# Reading a minibinder interface with YabP

The starting design is a 69-residue minibinder that lays its second and third helices against strands of its target, the clostridial spore protein YabP. Every structure and binding effect described here is computed, and none comes from experiment.

Target sequence: MADGQHQLSIINREKLVISGVLQVLNYDEEEILLETTLGYLVIKGSNFNISNLSLETGNLELSGRVNNLSYSEGKGARGKGLMQRLFK

Starting binder sequence: SNIPYAAIAKELLALLRTGKVEGFLSDDDLRGFIRIAQQALKQPISDRDKKAAMDLVLEAQEIMRRNAQ

Backbone model:
């Protein structure tokens, strides 16, 4: 349960610290999809490895090499077609 | 203190993947599964077990989303 600001820190393009996380919608070594308080966020890269998750506080920490970040507005939370476009 | 959260998370993941129980699980049950996965992630577990714990989080959340629609 996230109740604060969404912040994203990328340190040395190797570590991500993310707040305001409402759900983790996808996670593997190359791709992470999050629902955040400010919309959907897709993160693409390689060797992603989670080091901490607390959905009660809305916090996620992971390592890995980040190649791309893309936000979507998150309007119309039932937008399954939108999420599919973000993952293509 | 020495609870084998990763082993429990893997059993719960296998249970969800049977496809036979999700209609019998409340949102509180599913939140419990997520808490077990999060506890496993606090332990020094293998990368494979981290993936299983995260799969449990993802699949429990998906069921809760479907229940809310």

At the centre, binder M54 nestles among target V24, Y27, I50 and L53, flanked by the binder's nonpolar L41, V57 and L58. Around this core, binder Q38, K50, K51 and Q61 hydrogen-bond to the target backbone.

1. Is Q38M expected to enhance or reduce affinity? Prediction: reduce it. On helix 2, Q38 rests against target L53 and hydrogen-bonds to the backbone of target L55. Methionine lacks that polar tip, which may be why this candidate cannot be placed reliably. The starting design remains the parent, the design on which mutations are made.

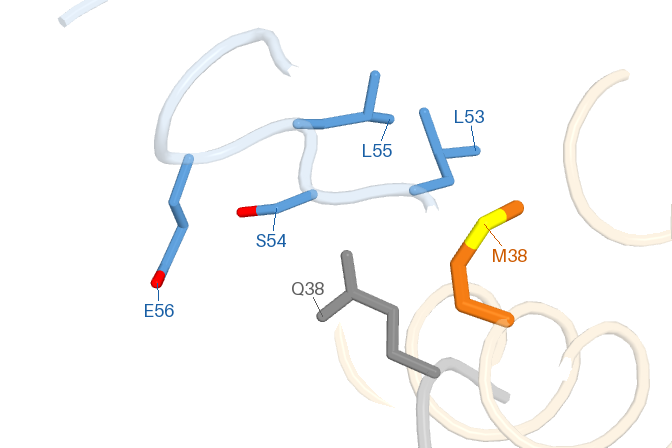
Q38M beside target L53, S54, L55 and E56, with the old side chain gray, the new one orange and target residues blue. Here and below, any dashes link polar atoms that lie close in one sampled model; the text goes by what most predictions agree on, which may be fewer bonds.

2. What's the verdict on I34F with Q61S? Prediction: unfavourable, with weaker binding. I34 only grazes target L55, while Q61, on helix 3, meets target Q23 and bonds to the backbone of target V24. Serine may be too short for that job, but no dependable pose emerges, and either mutation could be responsible.

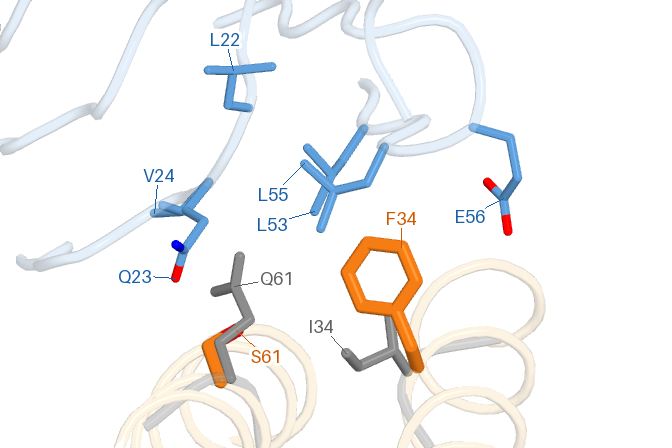
I34F and Q61S, overlaid on the parent's pose, near target Q23, V24 and L55.

3. What would you expect Q38Y to do to binding? Prediction: probably weaken it. The candidate finds no convincing placement. A bulky ring plausibly cannot reproduce glutamine's hydrogen bond to the backbone of target L55.

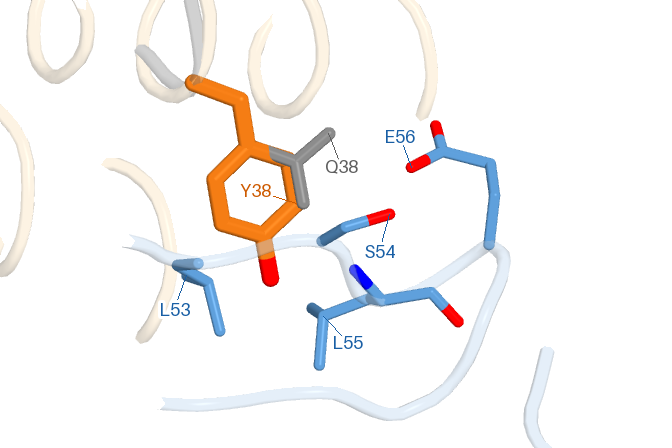
Q38Y, overlaid on the parent's pose, near target L53, S54 and L55.

4. Should M54Q with Q61R raise or lower affinity? Prediction: lower it. The pair puts a polar amide into the greasy core and replaces the binder's link to the backbone of target V24 with a long, charged side chain. Either could hurt, and the bound arrangement is too uncertain to say which.

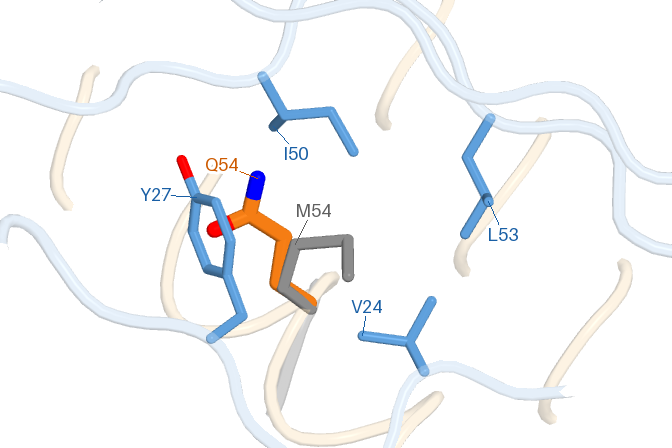
M54Q, overlaid on the parent's pose, among target V24, Y27, I50 and L53.

5. What's the verdict on Q38E? Prediction: highly favourable, with much stronger binding. Glutamate keeps the contact with target L53 and the bond to the target's L55 backbone, and adds packing against target S54. Binder Q61 now also reaches target L55. A carboxylate with glutamine's reach may accept a backbone hydrogen bond more strongly. This candidate becomes the parent.

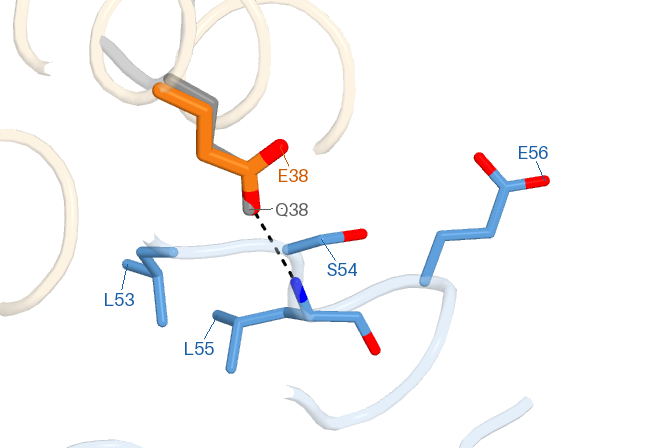
Q38E beside target L53, S54, L55 and E56.

6. What, if anything, should M54I do to binding? Prediction: probably weaken it greatly. Isoleucine still meets target Y27 and I50 but loses target V24 and L53. Binder L41 also parts from target I50, and binder L58 from target N26. Being hydrophobic seems insufficient here, since the shorter, branched side chain does not span the patch.

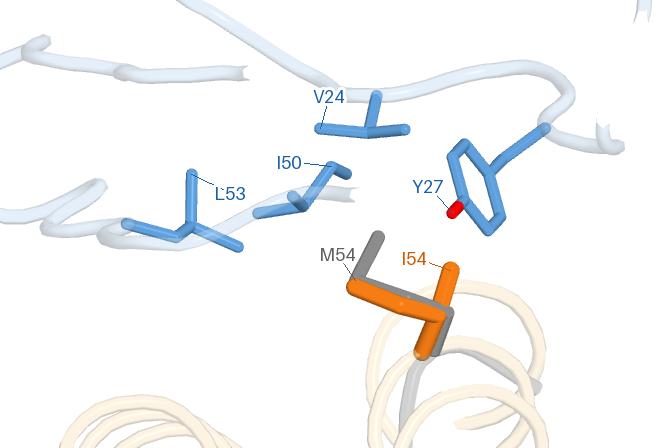
M54I among target V24, Y27, I50 and L53.

7. Is K42T expected to enhance or reduce affinity? Prediction: neither. On helix 2, K42 merely brushes target N52, and threonine makes no lasting contact, so there is apparently little to lose. The parent keeps K42.

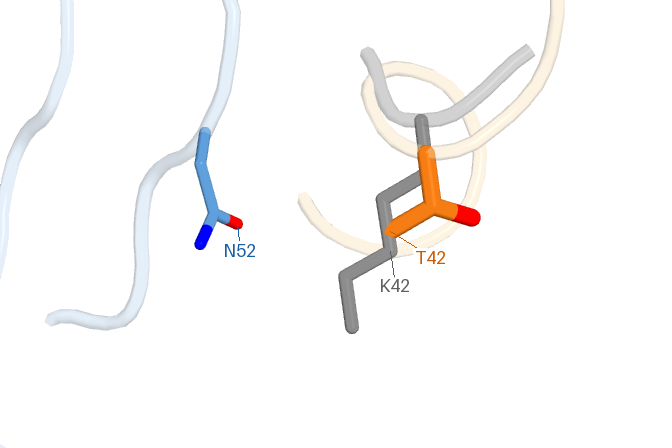
K42T near target N52.

8. What's the verdict on D47Q with L58M? Prediction: favourable, as binding improves. Both sit on helix 3. In the parent, D47 hardly reaches target N49, whereas the longer, neutral glutamine settles against it. M58 keeps leucine's contacts with target V24 and N26 but not target L25. Neither mutation is tried alone, so the credit belongs to the pair, and both enter the parent.

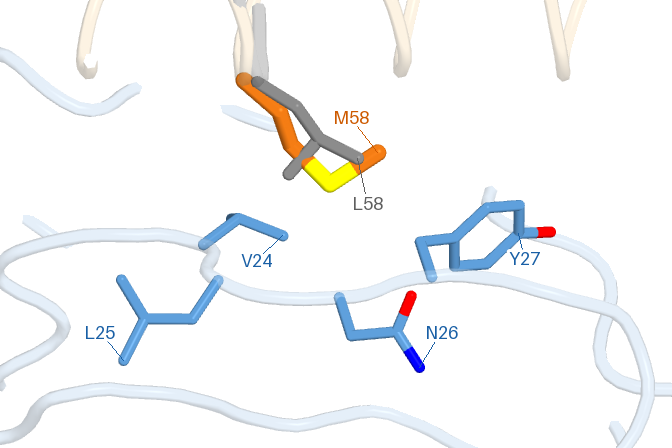
L58M beside target V24, L25, N26 and Y27.

9. What would you expect from E38Q with V57I? Prediction: probably far weaker binding. Restoring glutamine gives up the contact with target S54, while I57, like valine, leans on target L53. Binder Q61 loses its backbone bond, and new contacts, including a salt bridge from binder R35 to target E56, do not compensate. Candidate 5 points to the lost glutamate, though V57I may contribute.

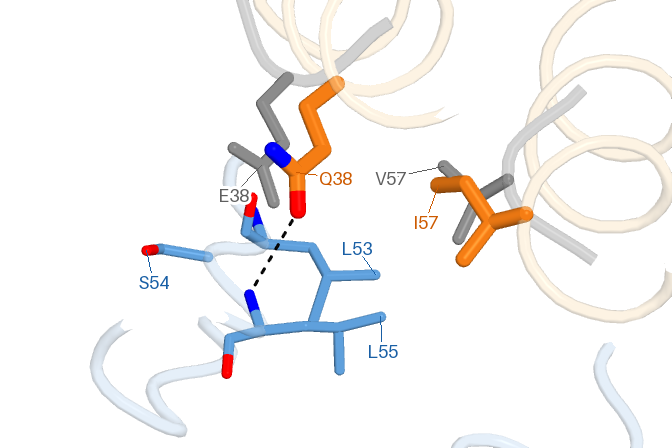
E38Q and V57I beside target L53, S54 and L55.

10. Should Q39E raise or lower affinity? Prediction: neither. Although adjacent to binder E38, position 39 holds no stable target contact with either side chain, which suggests that added negative charge needs the proper location to help. Binder M58 picks up target L25 without evident benefit, and the parent stands.

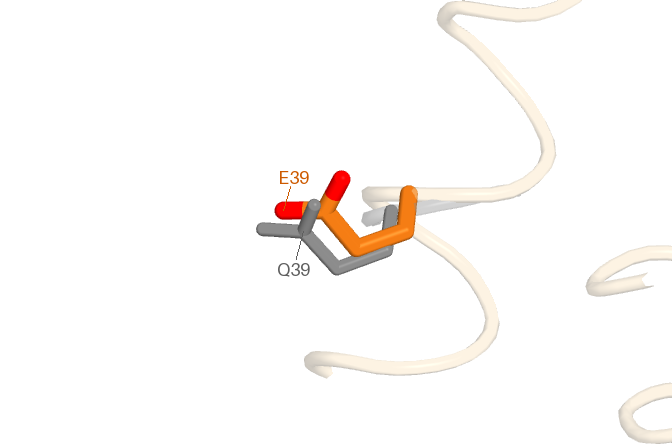
Q39E, with no target residue close enough to be drawn.

11. What's the verdict on L41V? Prediction: favourable, with stronger binding. On helix 2, leucine touches target I50 and L53, and valine retains only the former. However, binder I34 now packs against target L55, and binder K51 against target Y27 and D28. The smaller side chain may let the helices seat more closely. V41 is carried forward.

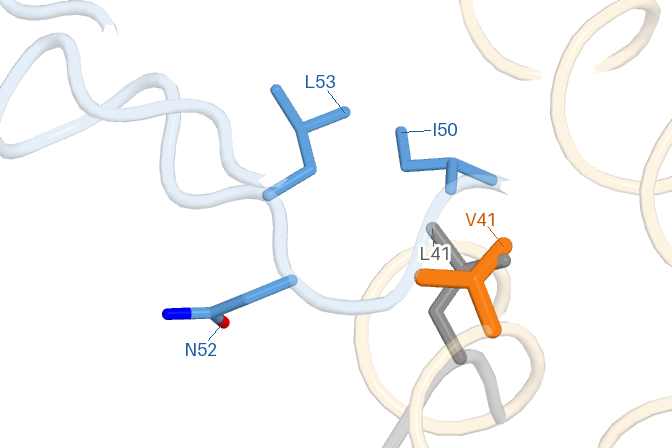
L41V near target I50, N52 and L53.

12. What should M54I with Q61S do to binding? Prediction: probably weaken it. Isoleucine again misses target V24 and L53. Serine hydrogen-bonds to target Q23 but forfeits glutamine's packing and its bond to the backbone of target V24. Neighbouring contacts are both gained and lost. M54I already fares poorly alone, so the share due to serine is unclear.

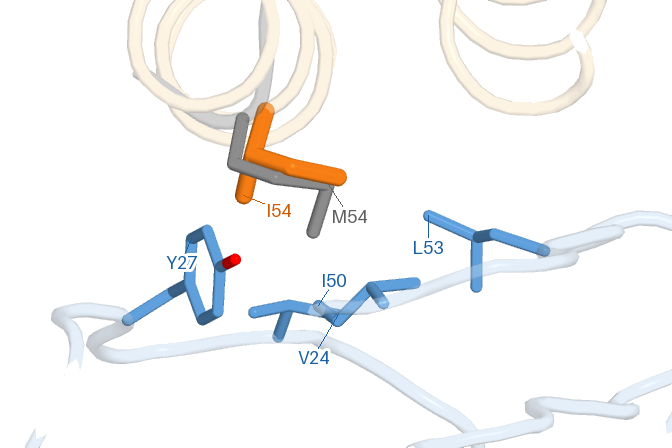
M54I facing target V24, Y27, I50 and L53.

13. Is N2K with Q47G expected to enhance or reduce affinity? Prediction: neither. Binder position 2 lies in a loop and engages the target in neither form. Glycine removes Q47's packing against target E29 and N49, so those contacts look dispensable. This hints, without proof, that L58M matters more in candidate 8. The parent is unchanged.

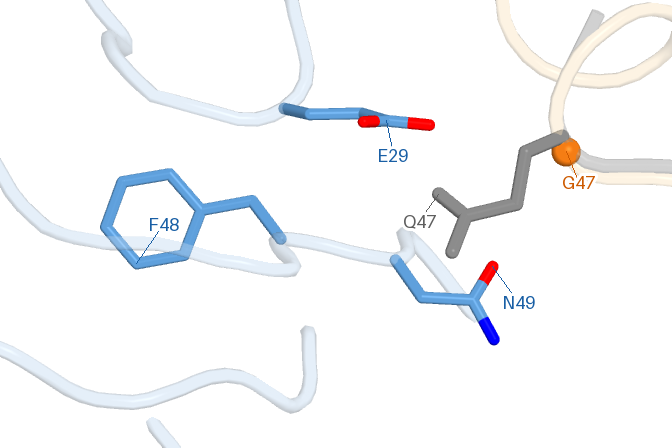
Q47G near target E29, F48 and N49.

14. What's the verdict on E38D? Prediction: very unfavourable, with far weaker binding. Aspartate keeps the charge but is one methylene shorter. It bonds to the target backbone at L53 instead of L55 and loses target S54, while binder I34 slips off target L55. Reach appears to matter along with charge.

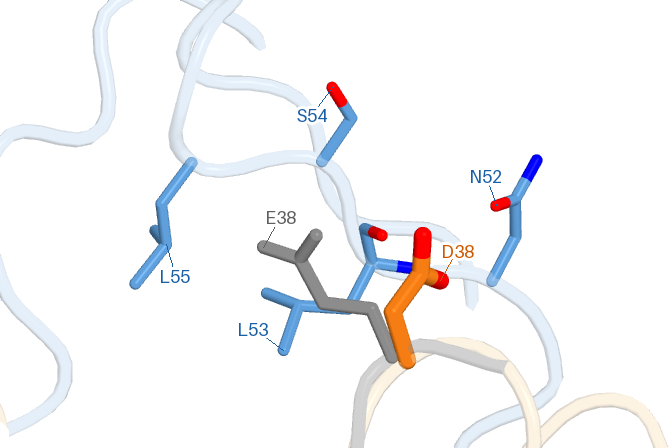
E38D beside target N52, L53, S54 and L55.

15. What would you expect I34Y to do to binding? Prediction: probably weaken it. Both side chains lie against target L55, and binder Q61 even gains a bond to the backbone of target L22. The contacts do not explain the decline.

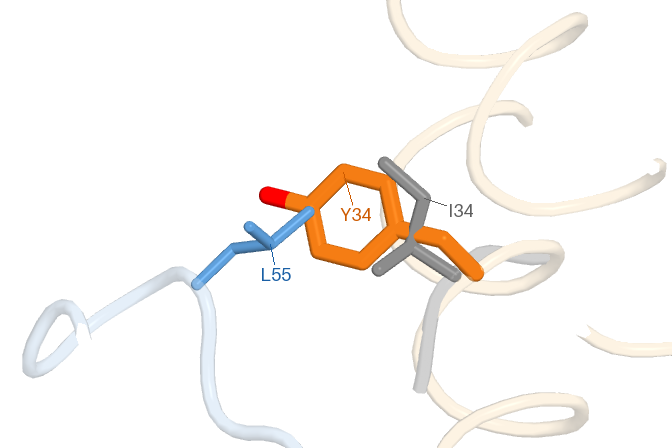
I34Y beside target L55.

16. Should M54W with Q61H raise or lower affinity? Prediction: lower it sharply. No trustworthy pose is found. Tryptophan may overfill the hydrophobic patch that methionine fits, and histidine may miss the backbone of target V24, but their effects cannot be separated.

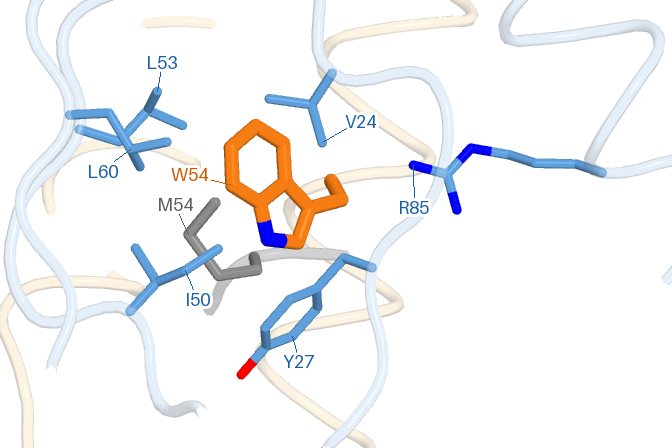
M54W among target V24, Y27, I50 and L53.

The best design overall is candidate 11, which carries Q38E, L41V, D47Q and L58M. Its modelled interface is confident, and its predicted binding is far better than that of the starting design.

Final binder sequence: SNIPYAAIAKELLALLRTGKVEGFLSDDDLRGFIRIAEQAVKQPISQRDKKAAMDLVMEAQEIMRRNAQ

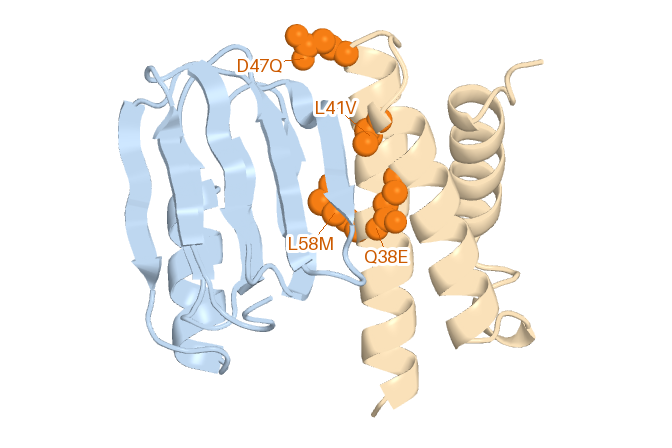
The whole final complex, with the target pale blue, the binder pale orange and the side chains that differ from the start as orange spheres.

Against YabP, the predictions favour a flexible nonpolar core bordered by side chains that reach the target backbone. At binder position 38 they prefer glutamate, which bonds to the backbone of target L55, over glutamine, aspartate, methionine or tyrosine. At binder position 54 they prefer methionine, spanning target V24, Y27, I50 and L53. Binder Q61 is worth keeping for its bond to the backbone of target V24, although its replacements come only in pairs.

Around these, the favoured binder has a small valine at 41, isoleucine rather than an aromatic ring at 34, and nonpolar V57 and M58. Its K50 and R65 supply further hydrogen bonds but are never varied, while positions 2, 39, 42 and 47 appear tolerant. Above all, the predictions argue against shortening or neutralising E38, and against trading M54 for a branched side chain or, less certainly, a polar or bulky one.